The target is a cytosolic protein from Lacticaseibacillus, possibly a single domain of it.

Target sequence: METYNDVLKLLKRYGTYVHLGKRLYDMELVAIELDRLHKTGLLENSDYARAKIILNHAHEEEVRNPLKLTTRRKDTDDR

Starting nanobody, numbered sequentially along the chain: QVQLVESGGGLVQPGGSLRLSCAASGSTYITLVSGWYRQAPGKQRELVAHITLLGYTEYADSVKGRFTISRDNAKNTVYLQMNSLKPEDTAVYYCNEERVERRGGIYGPVDEYDSWGQGTQVTVSS

Predicted starting complex, target first:
Amino acid sequence: METYNDVLKLLKRYGTYVHLGKRLYDMELVAIELDRLHKTGLLENSDYARAKIILNHAHEEEVRNPLKLTTRRKDTDDR
Amino acid sequence: QVQLVESGGGLVQPGGSLRLSCAASGSTYITLVSGWYRQAPGKQRELVAHITLLGYTEYADSVKGRFTISRDNAKNTVYLQMNSLKPEDTAVYYCNEERVERRGGIYGPVDEYDSWGQGTQVTVSS
């Protein structure tokens, strides 16, 4: 298990599918689901630890440009 | 059904501070992001700040270093602390949220359309 897509495949094996189309939001839901599977005992510690490392790295890369918020300077949610 | 209620606006002098609150009630859904928006007369509504599910924040350039968004999960309330207020910050401020539900391991959107409340007026003037 080496990539973010491998983490998604892991979740799919446990019956979880996360694909809302907004990559940052998907990654945050994936984090919530990994924690849930671990707390319930369904996900072993080694898989959880590896998946969290991969996910944290991918999340950091996604948030590294905090000014993306302003790229649609005139768009609103009520369109 | 979730209701969002904005409060904390008012009239302040330049350089003053206000703390806005956005209280949510009755929600069983997962909130992906909460945001503060503002609309001045004759202008388009603009995003001011947002905070994500895991607490990542982003701000409009015009408010960076002066405004702080935060969340109190115990009170189900999102705040906007506004410091060093300028006349240009005068607007009606609205909160809004993007929500999802989890059904059988699948996450999907709850609403296709967000509605806007009445907002809270912030006026920065002598």

All structures and outcomes here are computed predictions, and binding was never measured.

## Mutant 1: Gly105

Gly105Ile, in the binder's CDR3, scores below the starting design, which remains the baseline. The glycine forms a backbone-to-backbone hydrogen bond with Tyr17 in a target loop, whereas the mutant has no reliably predicted pose. A bulky, β-branched residue may restrict the backbone shape that this pairing needs.

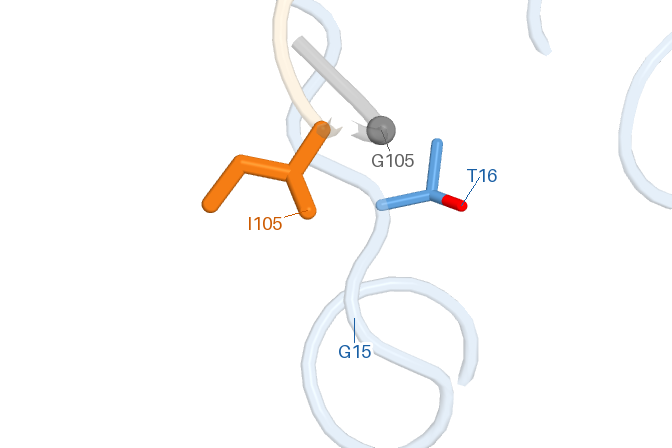
Gly105Ile near target Gly15 and Thr16, with the old residue in gray, the new side chain in orange and target residues in blue. These views use one predicted model apiece and draw its polar contacts as dashes; only those that persist from model to model count as bonds in the text.

## Mutant 2: Tyr56

Tyr56Val, in CDR2, scores above the baseline and replaces it. Both side chains rest against Val63 on a target helix, but with valine the pose shifts and binder Tyr107 gains contact with target Thr16. A compact hydrophobic group seems sufficient here, and removing the ring may let the binder settle more favorably.

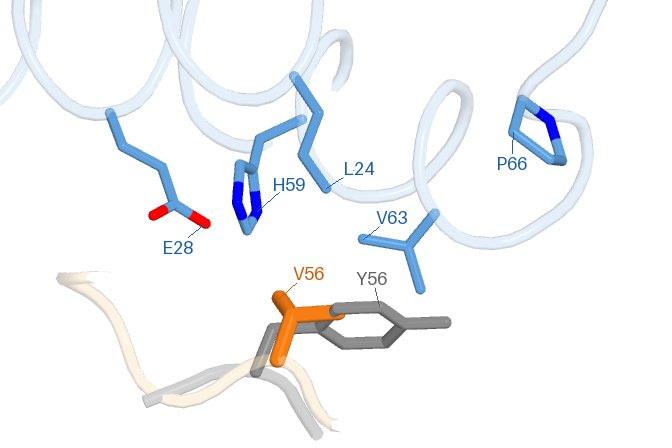
Tyr56Val with target Leu24, Glu28, His59, Val63 and Pro66.

## Mutant 3: Tyr107

With Tyr107Thr in CDR3, the design scores below the baseline. The tyrosine packs against target Thr16, Val18, Leu29 and Glu33, hydrogen-bonds to Glu33 and pairs its backbone with Tyr17. Threonine keeps the hydrogen bonding and the Leu29 contact but loses the other packing, which suggests that the ring's broad surface matters.

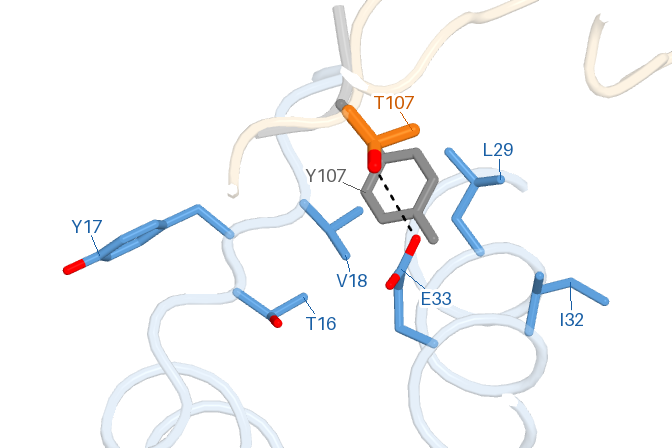
Tyr107Thr among target Thr16, Tyr17, Val18, Leu29, Ile32 and Glu33.

## Mutant 4: Gly105 and Ile106

Gly105Thr + Ile106Phe scores below the baseline. Thr105 keeps the backbone bond to target Tyr17 and adds packing against it and Gly15, while Phe106 lies on Tyr17 as isoleucine does. However, binder Tyr107 loses its backbone bond to Tyr17 and its contact with target Val18. Extra bulk may push CDR3 out of alignment, though either edit could be responsible.

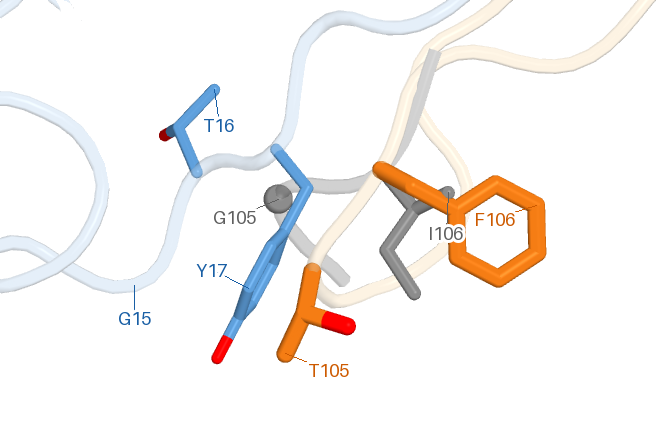
Gly105Thr + Ile106Phe beside target Gly15, Thr16 and Tyr17.

## Mutant 5: Tyr107

Tyr107Arg scores far below the baseline. Arginine forms no salt bridge with target Glu33 and, in place of tyrosine's extensive contacts, only grazes Tyr17. The pose moves and binder Gly105 loses its backbone bond. New contacts, from binder Val110 to target Leu20 and from binder Asp114 and Trp116 to target Lys74, apparently cannot make up for the missing ring.

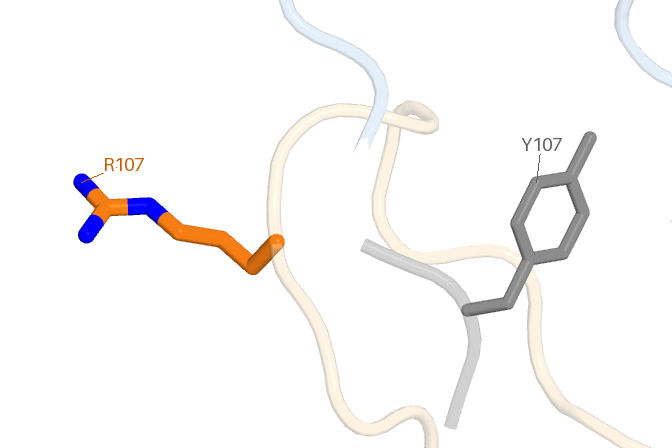
Tyr107Arg, with the old binder overlaid on the new pose and no target residue near enough to draw.

## Mutant 6: Leu54

The CDR2 edit Leu54Tyr scores below the baseline. Like leucine, tyrosine packs against Glu28 on a target helix and hydrogen-bonds to it through the backbone. It also reaches target Ala31, and binder Val56 picks up target Leu24. Yet binder Leu53 stops packing against Glu28, and binder Val100 leaves target Leu20, so the ring may gain its contacts at the expense of the wider fit.

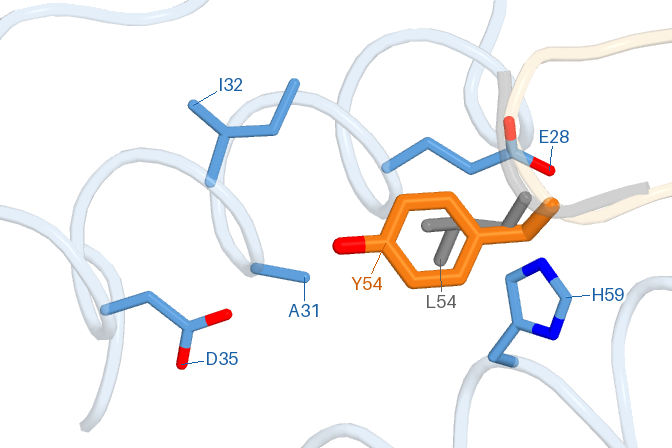
Leu54Tyr with target Glu28, Ala31, Ile32, Asp35 and His59.

## Mutant 7: Leu53 and Arg102

Leu53Phe + Arg102Glu scores far below the baseline, and no dependable pose emerges. In the baseline, CDR2's Leu53 bonds through its backbone to target Glu28 and packs against Glu28 and Ile32. CDR3's Arg102 forms a salt bridge with target Glu33, despite lying near target Arg36. The charge reversal could repel Glu33 and the ring could crowd the helix, but these effects cannot be separated.

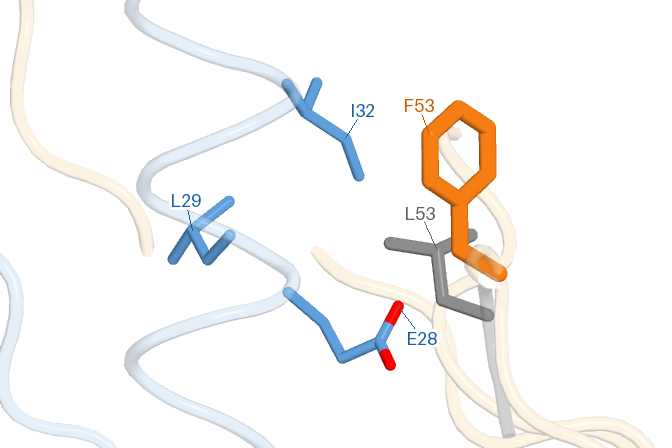
Leu53Phe, one edit of the pair, beside target Glu28, Leu29 and Ile32.

## Mutant 8: Val33 and Leu54

Combining Val33Ile + Leu54Phe gives a design that scores below the baseline. In CDR1, Ile33 keeps valine's contact with target Tyr25. Phe54 behaves much like Tyr54: it holds target Glu28 and adds Ala31, while binder Val56 gains target Leu24 and binder Leu53 loses its Glu28 packing. The resemblance points toward the ring, without excluding a cost from Ile33.

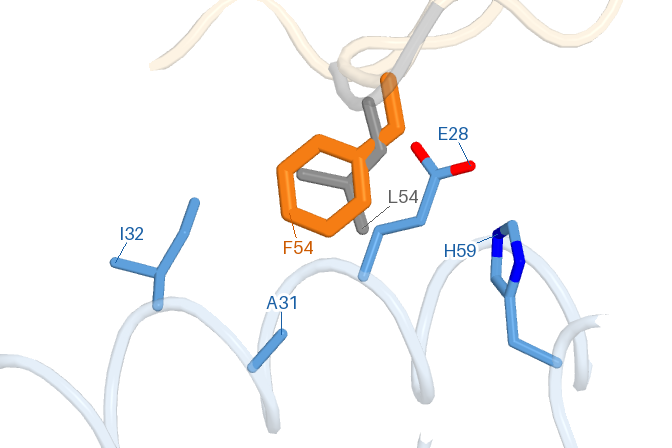
Leu54Phe, one edit of the pair, with target Glu28, Ala31, Ile32 and His59.

## Mutant 9: Leu54

Leu54Ile scores far below the baseline. Leucine's packing and backbone bond at target Glu28 give way to a complex that cannot be modelled with confidence. The two residues are isomers, so shape is the likely cause: branching beside the backbone may disturb this part of CDR2 more than an aromatic ring does.

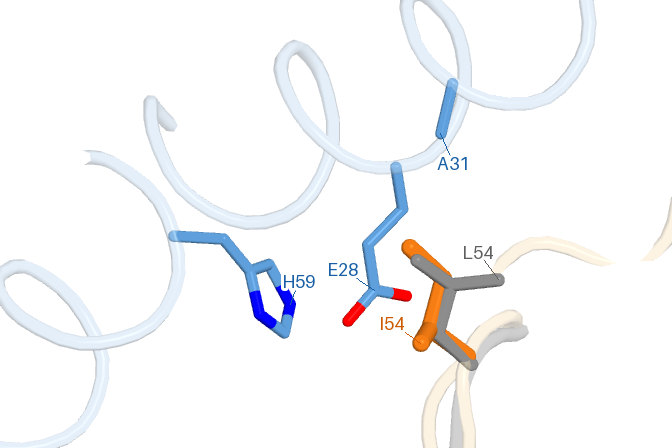
Leu54Ile overlaid on the earlier design's pose, with target Glu28, Ala31 and His59.

## Mutant 10: Pro109

Pro109Ile, in CDR3, scores about level with the baseline and is not carried forward. Proline only brushes Leu20 in the target loop, while isoleucine packs against it and the pose shifts. This hydrophobic contact brings no net benefit, perhaps because the rearrangement offsets it.

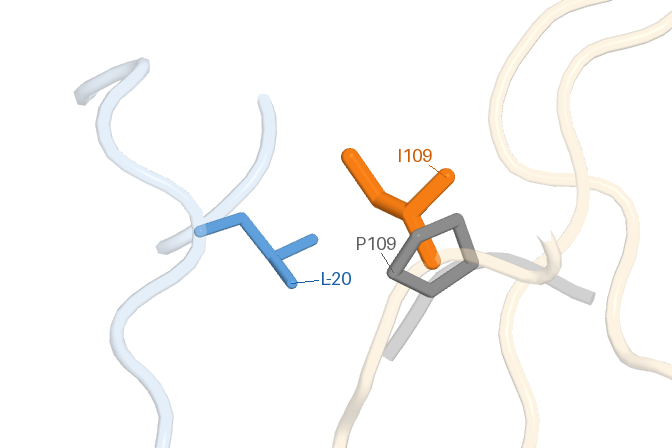
Pro109Ile beside target Leu20.

## Mutant 11: Tyr107

Tyr107Glu scores below the baseline. Glutamate loses all of tyrosine's contacts and makes only a glancing one with target Gly15. As the pose shifts, binder Val100 leaves target Leu29 and binder Gly105 loses its bond to target Tyr17. An acidic side chain is plausibly a poor match for a site combining hydrophobic residues with Glu33.

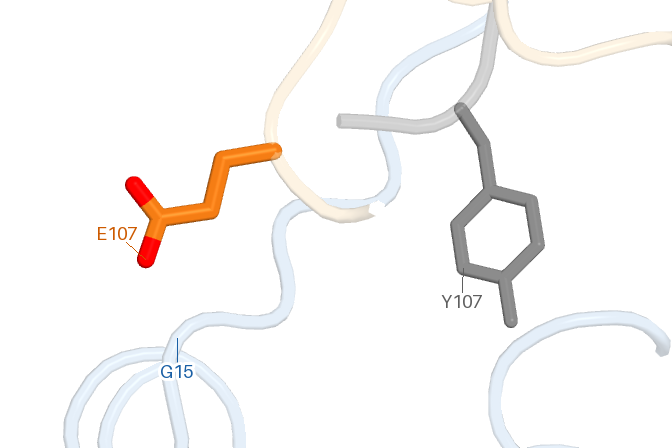
Tyr107Glu near target Gly15, with the old binder overlaid on the new pose.

## Mutant 12: Leu53 and Val100

The pair Leu53His + Val100Phe scores below the baseline. His53 retains the backbone bond to target Glu28 and the contact with target Ile32, but no longer packs against Glu28. In CDR3, Phe100 touches target Leu20 without valine's Leu29 contact.

The pose shifts, bringing binder Thr52, Leu54 and Glu98 against target Glu28, Ala31 and Tyr25, respectively. Binder Leu32 loses target Leu29, and binder Tyr107 loses target Thr16 and its backbone bond to Tyr17. These losses seem to outweigh the gains, though neither edit can be singled out.

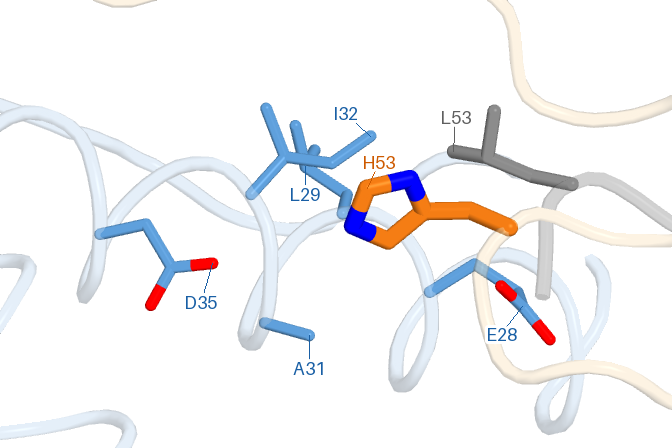
Leu53His, one edit of the pair, among target Glu28, Leu29, Ala31, Ile32 and Asp35.

## Mutant 13: Leu54 and Arg102

Leu54His + Arg102Val scores far below the baseline and leaves the pose uncertain. Histidine replaces the leucine that sits on target Glu28, and valine cannot form arginine's salt bridge with target Glu33. Position 54 is already sensitive to single edits, so the result does not show how much the salt bridge itself contributes.

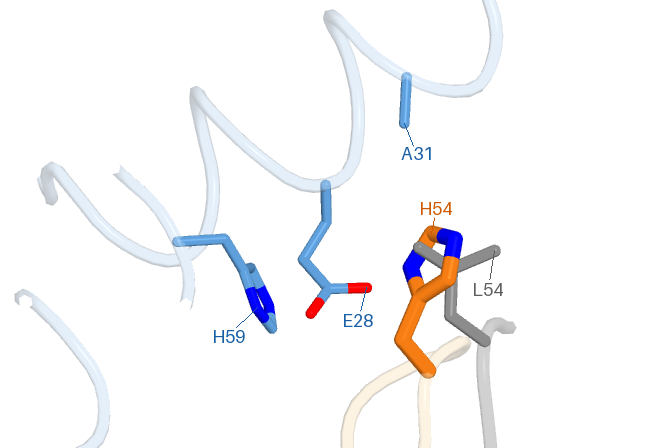
Leu54His, one edit of the pair, with target Glu28, Ala31 and His59.

## Mutant 14: Glu58

With Glu58Asn in CDR2, the design scores roughly even with the baseline, which stays in place. Glu58 touches target Pro66 and Leu69 in the starting design, but has no consistent contact in the baseline, and neither does asparagine. Binder Tyr107 loses target Thr16 with no evident penalty. The charge at position 58 appears to matter little.

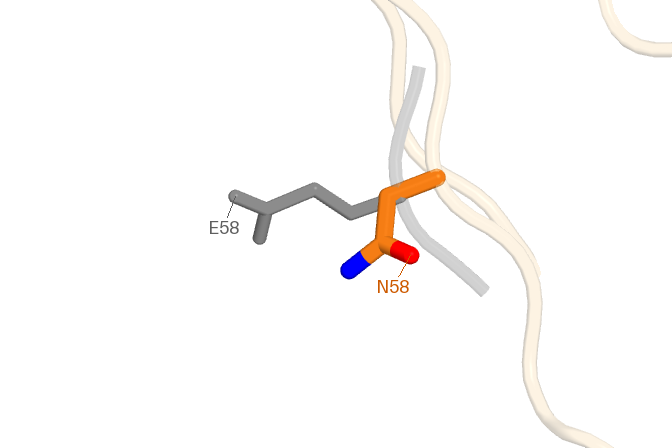
Glu58Asn, with no target residue near enough to draw.

## Mutant 15: Tyr107

Tyr107Pro scores below the baseline. Proline has neither an aromatic ring nor a backbone NH, and only a faint contact with target Tyr17 remains. In the shifted pose, binder Val56 gains target Leu24, but binder Leu32 loses target Leu29 and binder Gly105 loses its backbone bond. Tyrosine thus seems to help hold its neighbors in place too.

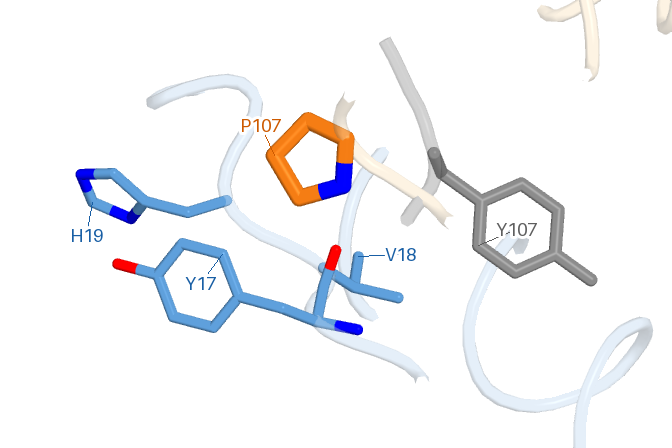
Tyr107Pro with target Tyr17, Val18 and His19, the old binder overlaid on the new pose.

## Mutant 16: Leu32

Leu32Ile, in CDR1, scores above the baseline and is carried forward with Tyr56Val. Isoleucine keeps leucine's packing against target Tyr25 and Leu29 but gives up Leu20. Binder Val56 gains target Leu24, while binder Leu53 stops packing against target Glu28. Those last two changes also occur in lower-scoring mutants, so the contacts do not clearly explain the improvement.

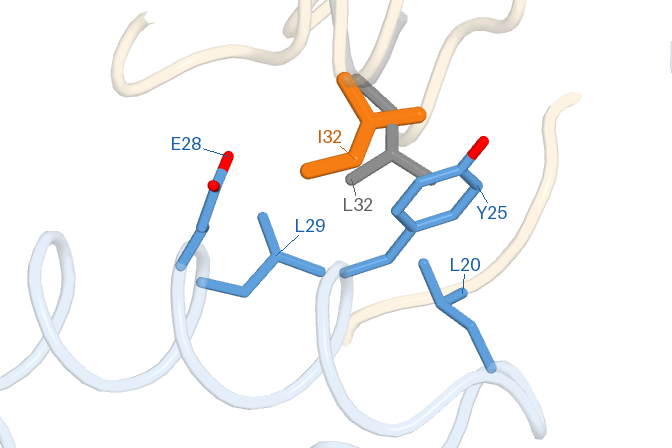
Leu32Ile with target Leu20, Tyr25, Glu28 and Leu29, the old binder overlaid on the new pose.

## Mutant 17: Val33 and Tyr107

Val33Gln + Tyr107Ile scores far below the new baseline. Gln33 still touches target Tyr25, and binder Leu53 regains its packing on target Glu28. Ile107 keeps the backbone bond to target Tyr17 and packing against Glu33, but loses Thr16, Val18, Leu29 and the Glu33 hydrogen bond. A drop fits the other replacements of Tyr107, although a polar glutamine against Tyr25 may contribute.

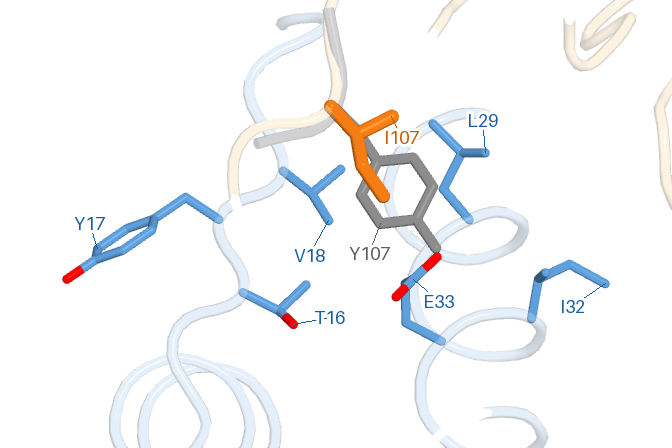
Tyr107Ile, one edit of the pair, among target Thr16, Tyr17, Val18, Leu29, Ile32 and Glu33.

## Mutant 18: Thr57 and Pro109

Thr57Pro + Pro109Tyr scores above the baseline, and both edits are kept. Position 57, in CDR2, has no persistent target contact before or after. Tyr109 packs against target Leu20, which proline only skims, and binder Thr52 and Arg102 gain packing on target Glu28 and Arg36, respectively.

Ile109 also reaches Leu20 without improving the design, so that contact alone is an unlikely explanation. Tyrosine's broader surface, a stiffening of CDR2 by proline, or both may be responsible.

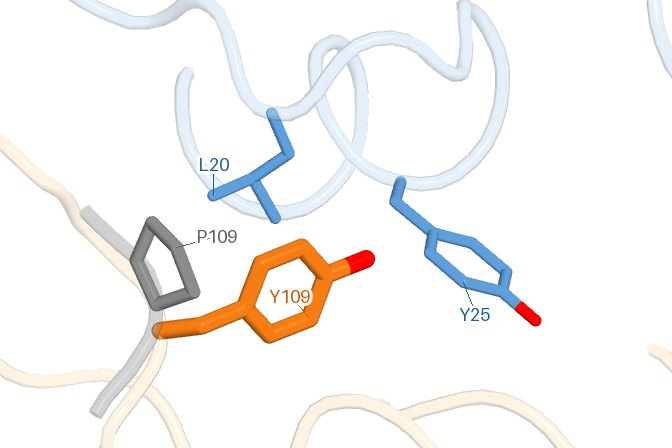
Pro109Tyr, one edit of the pair, beside target Leu20 and Tyr25.

## The final design

The best design overall carries Leu32Ile + Tyr56Val + Thr57Pro + Pro109Tyr. It scores far above the starting nanobody, and its interface is predicted with confidence.

Final sequence: QVQLVESGGGLVQPGGSLRLSCAASGSTYITIVSGWYRQAPGKQRELVAHITLLGVPEYADSVKGRFTISRDNAKNTVYLQMNSLKPEDTAVYYCNEERVERRGGIYGYVDEYDSWGQGTQVTVSS

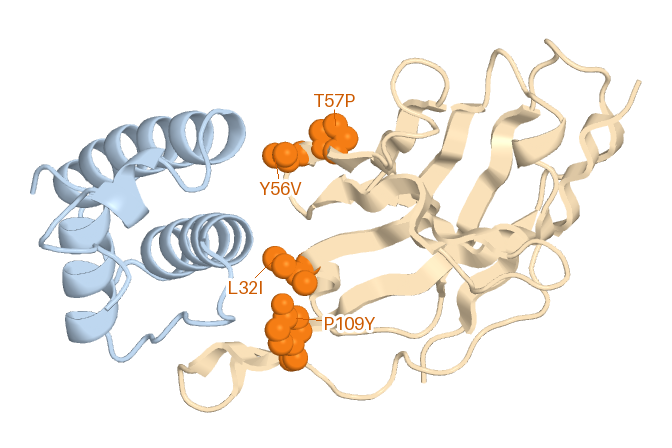
The whole final complex, with the target in pale blue, the binder in pale orange and side chains that differ from the start as orange spheres.

## What this target wants

The predictions favor a CDR3 that pairs its backbone with target Tyr17 through Gly105 and Tyr107, with binder Ile106 lying against the same residue. Tyr107 is the clearest preference: it spans the target loop and helix and hydrogen-bonds to Glu33, and no replacement tried matches it. Binder Arg102 supplies a positive charge for Glu33, though its contribution is never isolated.

On target Glu28, the favored arrangement is a hydrogen bond from binder Thr52 and backbone bonds from Leu53 and Leu54, with leucine preferred at 54 over both its isomer and rings. The nearby hydrophobic surface suits compact aliphatic residues: binder Ile32 and Val33 on target Tyr25, binder Val100 on target Leu20 and Leu29, and binder Val56 on target Leu24 and Val63. Tyrosine at binder position 109 is favored together with proline at 57, while position 58 tolerates losing its charge.

The predictions argue against adding bulk at binder position 105, reshaping Leu54, and putting small or charged residues at 107. Extra contacts alone are a poor guide, and every improved design preserves the hydrogen bonding to target Tyr17, Glu28 and Glu33.